Scientist: The target is a type II toxin-antitoxin system RelE/ParE family toxin from Chitinophagaceae.

Target sequence: MIYNVVFSDRSRKELEESWAWYEERQYGLGDRFSEAVINVIEQIETDPDKGLSRNTRFREAIVKTFPFLVIYRVDKQDKVIFIHSIFHSNRNPRGKYKV

Starting binder: MEKSDMLSVSELKKLANMAIEMLEKGKPESVNEIIEYLKQYEDTGYRTIAEEFISALEMAKKMPFEEARGFLKYVLKQLVLLLGQ

Here is the predicted structure of the unmutated complex.
């Protein structure tokens, strides 16, 4: 069964900003970062329950190679995977679930 | 290629990687098959994504391979963001 992937405004900005941050440091590194994120999203799309359940709403999946988490929720009734944040692991964990 | 009911992140990734592989092998005519496949989505809610992807594939066919590869990886990120609007 295939779920629709939807990005929050926050996660869209975080993906673009982090892509730009890496690309500024090294040509092509932003694309490596975004590929790693896309690979995780594809895995979530295939198996939404794969991510670690942290509370009643949110799951977390690790982005390989880069210090980021994909924070998401699954609406099984509407078949939606909502990408809440692409969260840098060094940031304050309180900010994980902020809108 | 059979049209899926939904254009997914997995499908976008698959098509971009196939295009990259075809261009790496010097087979730009094979990319036309991906372009024709994507045209089936132009009458759906995926119209914008399909049109952007097709435009990018046409451009990539005219690029040296290393430039095309980097370009299509960037385009994939943009398409995934558009899909998830």
């Amino acid at each position: 069964m295939i779920y629709n992937v939807v990005f929050s405004d926050r996660s869209r900005k975080e993906l673009e900003e982090s892509w730009a941050w890496y690309e500024e440091r090294q040509y092509g590194l932003g694309d490596r970062f975004s590929e790693a994120v896309i690979n995780v999203i594809e895995q979530i799309e295939t198996d939404p329950d794969k991510g670690l359940s942290r509370n009643t709403r949110f799951r977390e999946a690790i982005v390989k190679t880069f210090p980021f988490l994909v924070i998401y929720r699954v609406d099984k009734q509407d078949k939606v995977i909502f990408i809440h944040s692409i969260f840098h692991s060094n940031r304050n964990p309180r900010g994980k679930y902020k809108v | 290629m059979e049209k899926s009911d939904m254009l997914s992140v997995s499908e976008l990734k698959k098509l971009a990687n196939m295009a990259i592989e075809m261009l790496e092998k010097g087979k730009p005519e094979s990319v036309n098959e991906i372009i024709e496949y994507l045209k089936q989505y132009e009458d759906t809610g995926y119209r914008t994504i399909a049109e952007e992807f097709i435009s990018a594939l046409e451009m990539a066919k005219k690029m040296p391979f290393e430039e095309a590869r980097g370009f299509l990886k960037y385009v994939l990120k943009q398409l995934v963001l558009l899909l998830g609007q």

Colleague: Every structure and outcome here comes from prediction, and none reflects a measured affinity.

Scientist: What does L76->V/K77->P/Q78->K do in the binder's fourth helix?

Colleague: The modelled interface is about as good as before, so the starting binder remains the working design. V76 no longer reaches the target's I38. P77 gives up lysine's contacts with the target's L15 and W19 and its salt bridge to E16, lying against S34 and I38 instead. K78 finds no lasting partner. Binder L83 newly meets the target's V5, which may offset some losses.

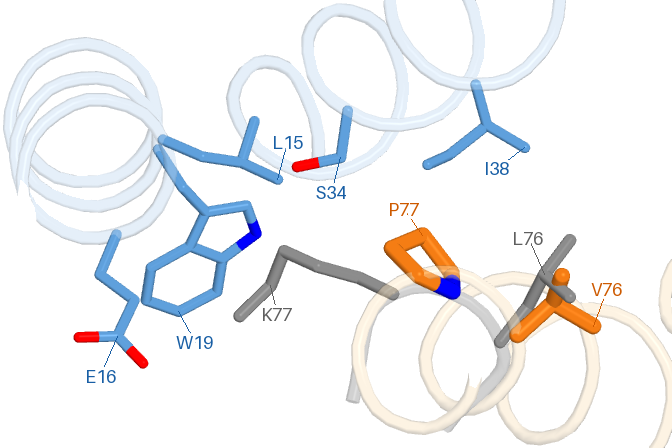
K77->P and L76->V near the target's L15, E16, W19, S34 and I38, with old side chains gray, new ones orange and target residues blue. Here and below, any dashes link polar atoms that lie close in one sampled model; only those that persist from model to model count as bonds in the text.

Scientist: How about G84->K/Q85->E, at the binder's tail?

Colleague: Binding is much less likely, by the model, which cannot place this variant reliably. G84 makes a backbone hydrogen bond with the target's strand residue F7, while Q85 only grazes the target's R12. That close approach may depend on glycine's small size and flexibility.

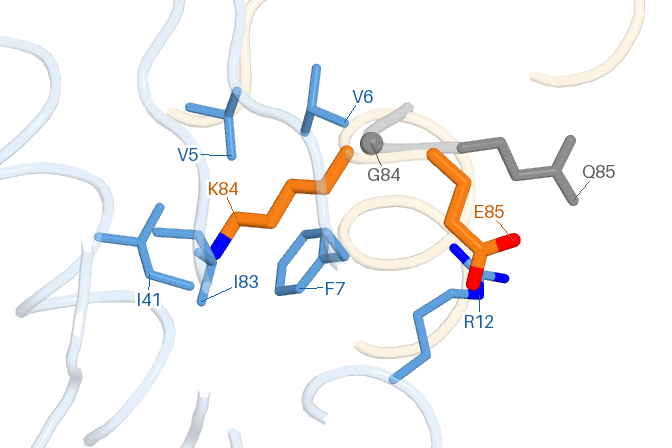
G84->K/Q85->E overlaid on the earlier pose, near the target's V5, F7 and R12.

Scientist: And Y41->F/L81->I?

Colleague: The design is predicted to bind far worse, and its position on the target is uncertain. Binder Y41 has no steady target partner, but L81, in the fourth helix, nestles among the target's F7, R12, L15 and E16. Isoleucine branches close to the backbone and may fit poorly there, though Y41->F could also affect the fold.

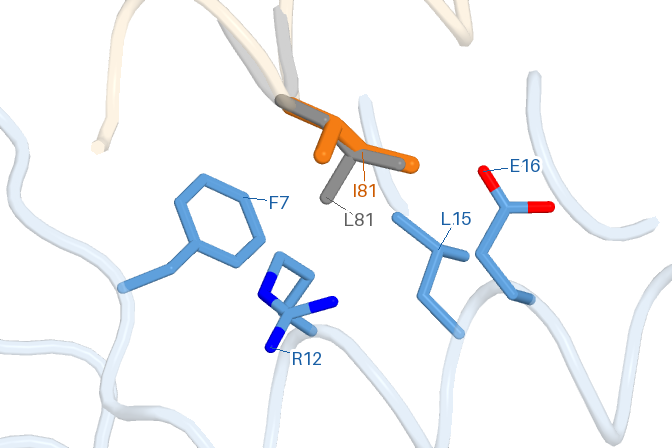
L81->I beside the target's F7, R12, L15 and E16.

Scientist: What happens with M6->Q/K13->R/K73->Q?

Colleague: The modelled interface deteriorates sharply. Loop residue M6 lies along the target's I2, Y3 and N4, whereas glutamine keeps only I2. In the first helix, R13 retains the salt bridge to the target's E42 but loses the hydrogen bond to N39. Q73 still touches the target's D31 but, being neutral, forfeits the salt bridge to E35. These losses may add up.

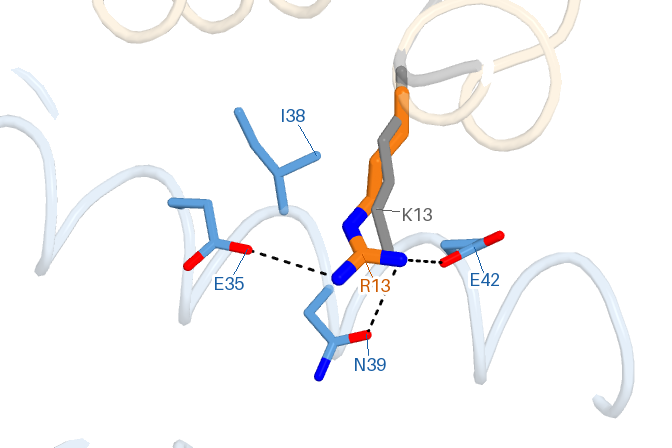
K13->R with the target's E35, I38, N39 and E42.

Scientist: What about L81->F/G84->S?

Colleague: That is computed to be highly unfavorable, with no dependable binding arrangement. A rigid ring may crowd leucine's space between the target's F7 and L15, and serine may hinder the tail's backbone bond to F7. Either could be responsible.

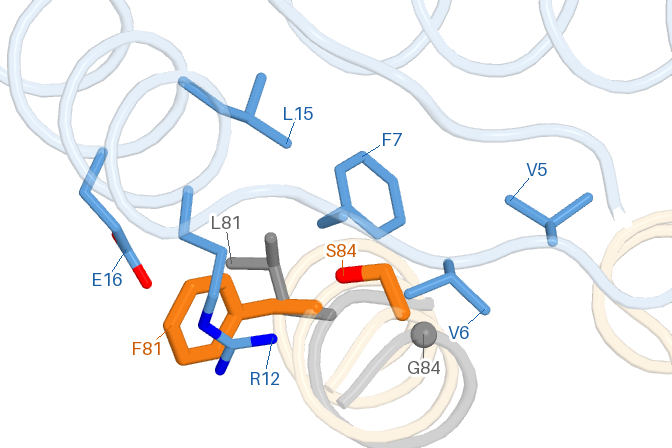
L81->F/G84->S overlaid on the earlier pose, near the target's V5, F7, R12 and L15.

Scientist: How does S30->K/K77->M fare?

Colleague: It is predicted to stabilize the complex greatly, and it becomes the working design. M77 keeps lysine's contacts with the target's L15, W19 and S34, although the salt bridge to E16 goes. Methionine offers similar reach without a charge, which plausibly suits that largely nonpolar patch. Position 30, in the second helix, has no steady target contact either way, but an indirect contribution remains possible.

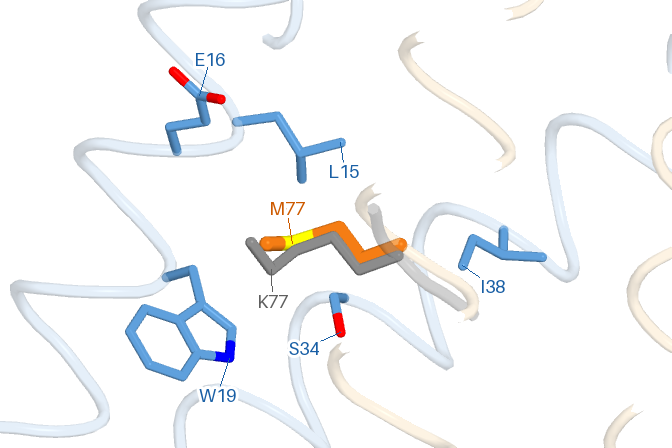
K77->M among the target's L15, E16, W19, S34 and I38.

Scientist: With those in place, what does Q40->G/Y46->D do?

Colleague: Predicted binding is essentially unchanged, and neither change is kept. Position 40 in the second helix does not engage the target, and loop residue Y46 only brushes the target's N4, a touch that aspartate loses. Both seem peripheral.

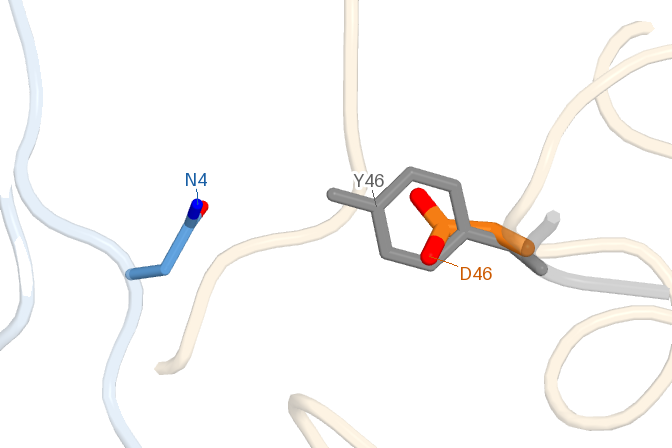
Y46->D near the target's N4.

Scientist: And S8->V/K13->Y/L81->K?

Colleague: By the model, binding becomes far less likely, and the binder's placement is unclear. Tyrosine cannot reproduce K13's salt bridge to the target's E42, while K81 would bring a charge near the target's nonpolar F7 and L15 and positive R12. Loop residue S8 only skims the target, so the other changes are likelier causes.

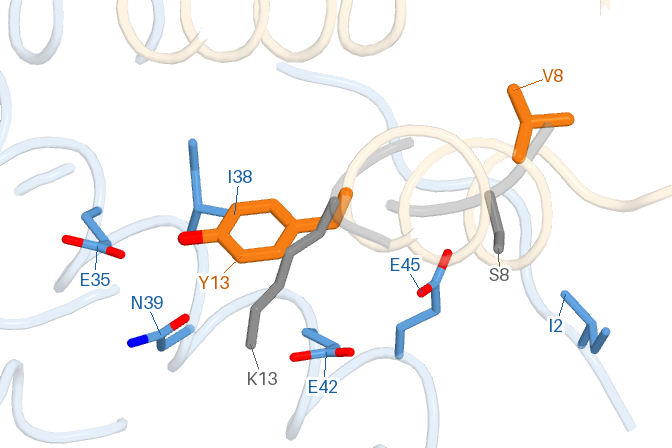
K13->Y and S8->V overlaid on the earlier pose, near the target's I2, N39, E42 and E45.

Scientist: What comes of S8->A/G70->S/L81->F?

Colleague: Predicted binding is much worse, with no trustworthy pose. S8 sits at the interface's edge, and G70, in the fourth helix, just grazes the target's D31. Phenylalanine at 81 has now failed alongside different companions, strengthening the suspicion that its ring fits badly beside the target's F7.

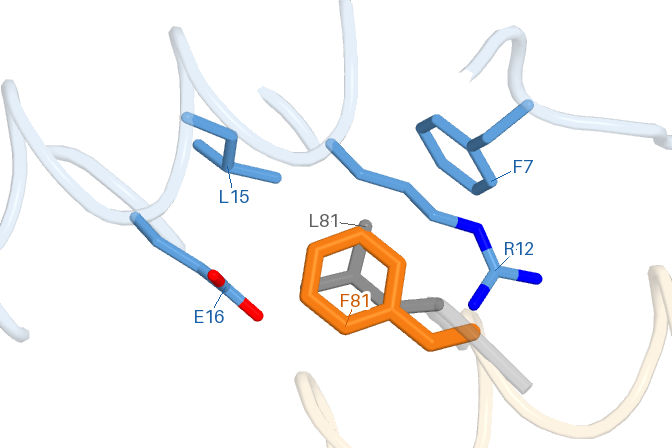
L81->F with the target's F7, R12, L15 and E16.

Scientist: How about K13->I/Y74->W/Q78->N?

Colleague: Together they are predicted to destabilize the complex severely. I13 touches the target's I38 and E42 but cannot make lysine's salt bridge to E42 or hydrogen bond to N39. In the fourth helix, W74 still rests against the target's W19, and N78 loses only a faint touch on E16. The lost polar bonds may matter most; contacts gained by binder M77 and G84 do not rescue the design.

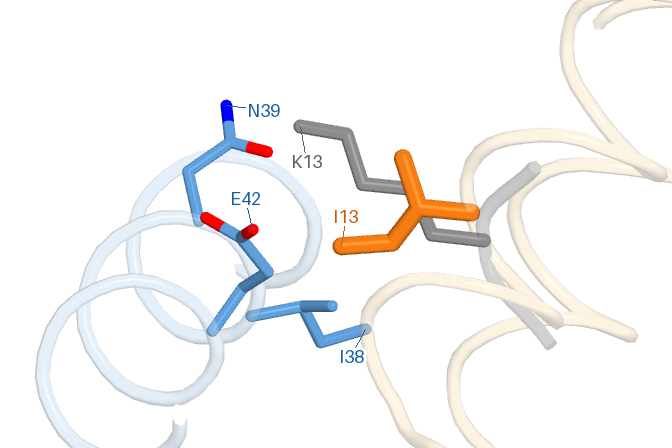
K13->I beside the target's I38, N39 and E42.

Scientist: What does E11->V/M22->G/L81->M give?

Colleague: The modelled interface improves, and this becomes the working design. M81 meets the same target residues as leucine: F7, R12, L15 and E16. Its flexible, unbranched chain may settle among them more easily. Positions 11 and 22 in the first helix have no steady target contact, and binder V80 loses its contact with the target's I38, so the contacts alone don't explain the gain.

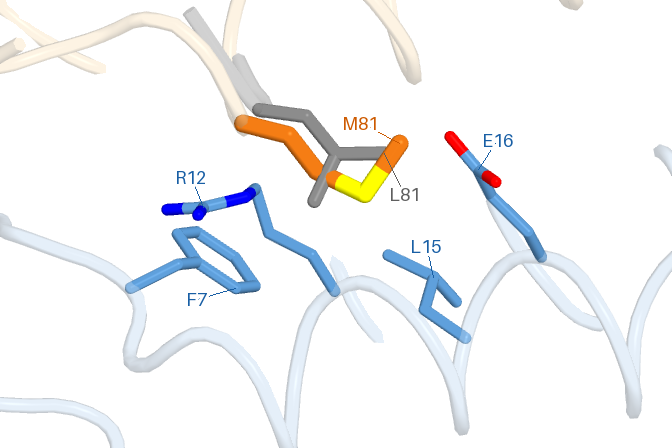
L81->M among the target's F7, R12, L15 and E16.

Scientist: From there, what about K73->Q/V80->Y?

Colleague: The pair is computed to be very unfavorable, leaving the binding geometry unresolved. V80 sits against the target's F7, where tyrosine may be too bulky. Q73 also removes a positive charge beside the target's D31, and featured in an earlier poor design, so the blame may be shared.

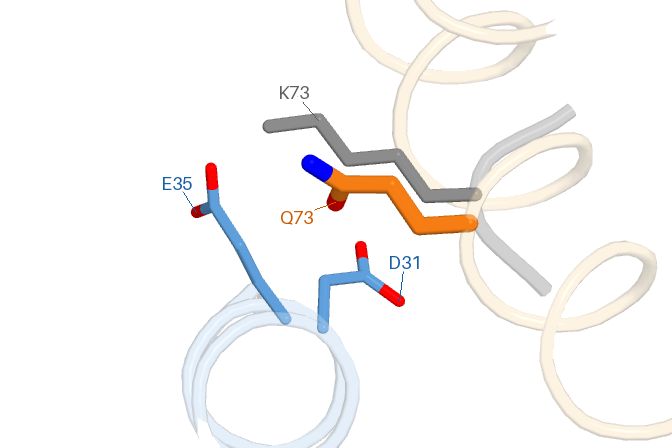
K73->Q near the target's D31 and E35.

Scientist: And S8->F/G70->F?

Colleague: The model makes binding much less likely and finds no convincing placement. S8 only skims the target's E45, and G70 its D31. Light contact need not mean spare room: large rings here could collide with the target or disturb the binder's fold.

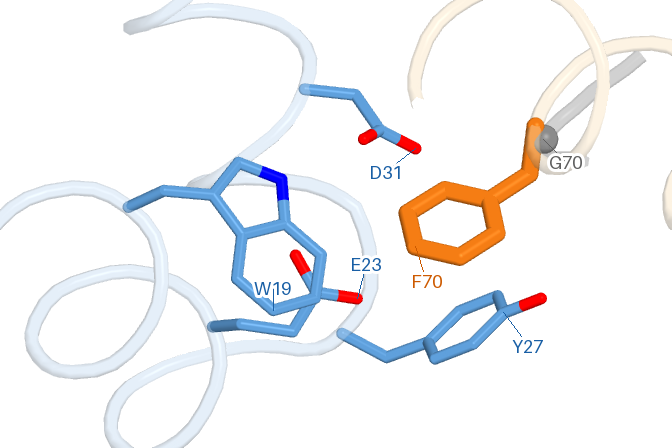
G70->F overlaid on the earlier pose, near the target's W19, E23, Y27 and D31.

Scientist: What happens with Y74->F/G84->S?

Colleague: The modelled interface deteriorates greatly. F74 keeps the contact with the target's W19, and S84, like glycine in the working design, only brushes the target's V5 and V6, now also R12. Binder Q85 loses its hydrogen bond to that R12. Serine may shift the tail, but these small contact differences hardly explain so large a drop.

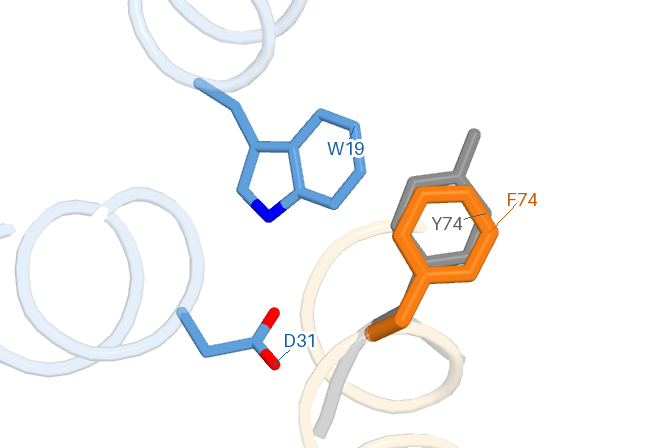
Y74->F beside the target's W19 and D31.

Scientist: How does M6->E/K13->S/L83->F do?

Colleague: It is predicted to bind far worse. E6 keeps the target's I2 but loses N4. S13 can hydrogen bond to the target's E42, yet gives up the salt bridge and the bond to N39. Binder V9 and S10 also lose hold of E42, with S10 bonding to E45 instead. F83, in the tail, remains a glancing contact. A weakened grip around E42 is a plausible cause.

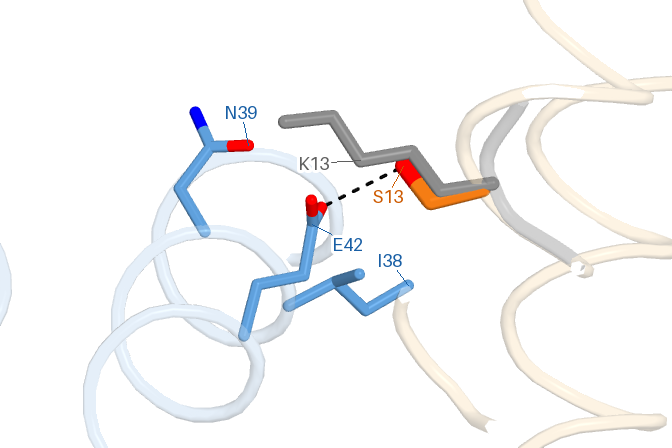
K13->S with the target's I38, N39 and E42.

Scientist: What about V9->K/M77->R?

Colleague: A major destabilization is predicted, and the binder has no reliable position. V9, in the first helix, tucks against the target's V5, I41, E42 and E45, where a long, charged chain may not fit. R77 returns a charge to the patch around the target's L15 and W19. Both changes replace nonpolar packing, so either might be costly.

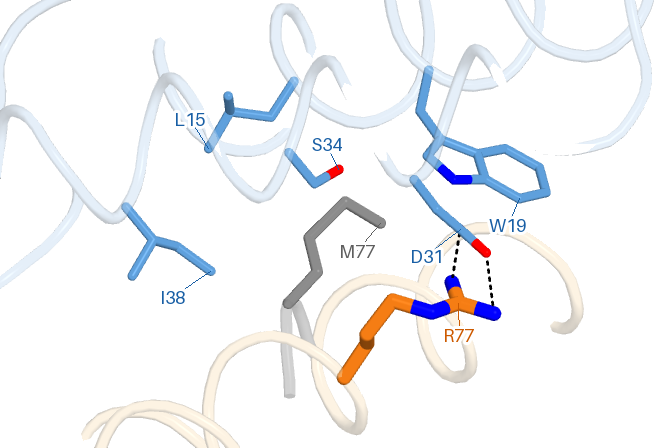
M77->R near the target's L15, W19, D31, S34 and I38.

Scientist: And S10->Y/M77->I/Q78->R?

Colleague: Binding is far less likely, by the model. Y10, in the first helix, keeps its backbone bond to the target's E45 but loses serine's hydrogen bond to E42. The shorter I77 holds only the target's S34, leaving L15 and W19, while R78 merely grazes E16. Binder M81 also loses the target's F7, and Q85 its bond to R12, suggesting that the fourth helix sits differently.

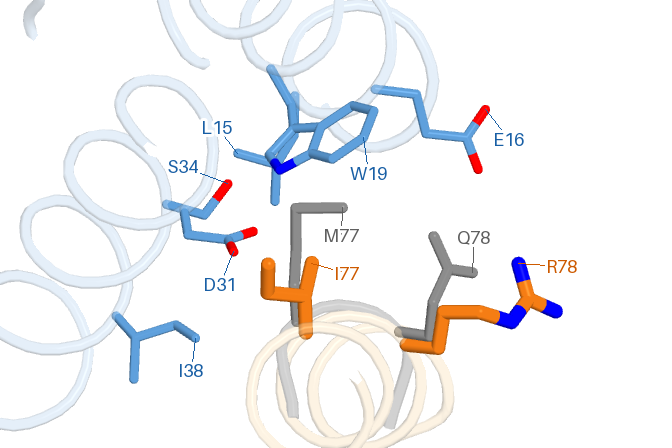
M77->I and Q78->R near the target's L15, E16, W19 and S34.

Scientist: What does S10->H/M77->I do?

Colleague: The modelled interface again deteriorates steeply. H10 preserves serine's bonds to the target's E42 and E45. I77 touches the target's L15, S34 and I38 but misses W19, and binder Q85 again loses its bond to R12. Isoleucine is the common suspect, although proline also missed W19 without a net penalty in the earlier background, and both isoleucine designs enlarge position 10.

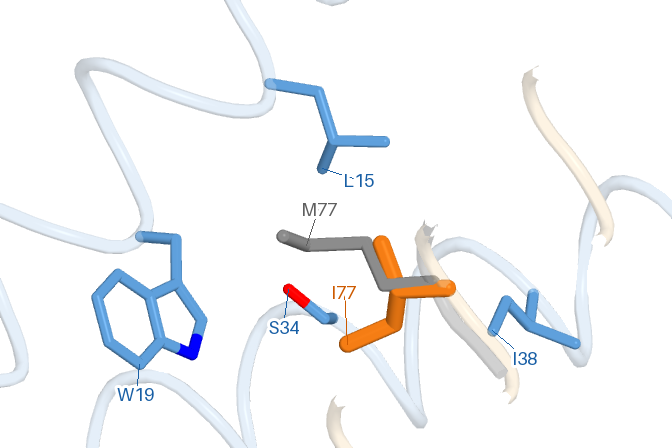
M77->I among the target's L15, W19, S34 and I38.

Scientist: Which design comes out best overall?

Colleague: The one carrying E11->V/M22->G/S30->K/K77->M/L81->M. It is predicted to bind far better than the starting binder, with a confidently modelled interface.

Final sequence: MEKSDMLSVSVLKKLANMAIEGLEKGKPEKVNEIIEYLKQYEDTGYRTIAEEFISALEMAKKMPFEEARGFLKYVLMQLVMLLGQ

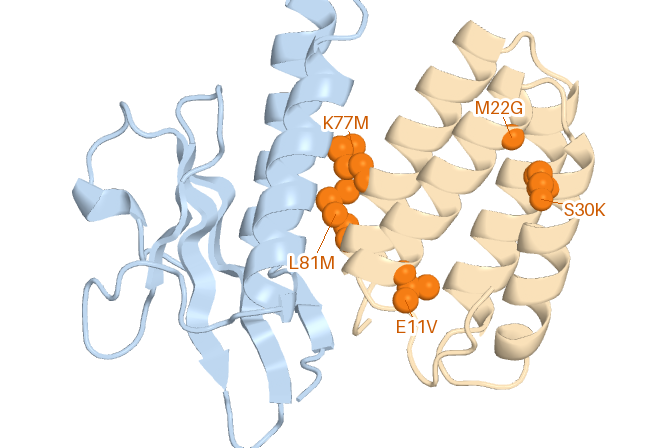
The whole final complex, with the target pale blue, the binder pale orange and side chains that differ from the start as orange spheres.

Scientist: So what does this target want from a binder?

Colleague: Since changes always come in groups, preferences at single positions are inferences. The predictions favor flexible, nonpolar methionines in the binder's fourth helix: M77 against the target's L15 and W19, and M81 among F7, R12, L15 and E16. Around them, binder Y74 meets the target's W19, L76 its I38, compact V80 its F7, and K73 its acidic D31.

Toward the binder's other end, they favor M6 along the target's I2 and N4, a small nonpolar V9 against V5 and I41, and S10 hydrogen bonding to E42. Binder K13 supplies both a salt bridge to the target's E42 and a hydrogen bond to N39, a combination that arginine, isoleucine and serine fail to reproduce.

The predictions favor keeping glycine at binder position 84, with Q85 free to reach the target's R12. They argue against isoleucine, phenylalanine or lysine at 81, isoleucine or arginine at 77, a charge at 9, and large rings at 8, 10, 70 or 80.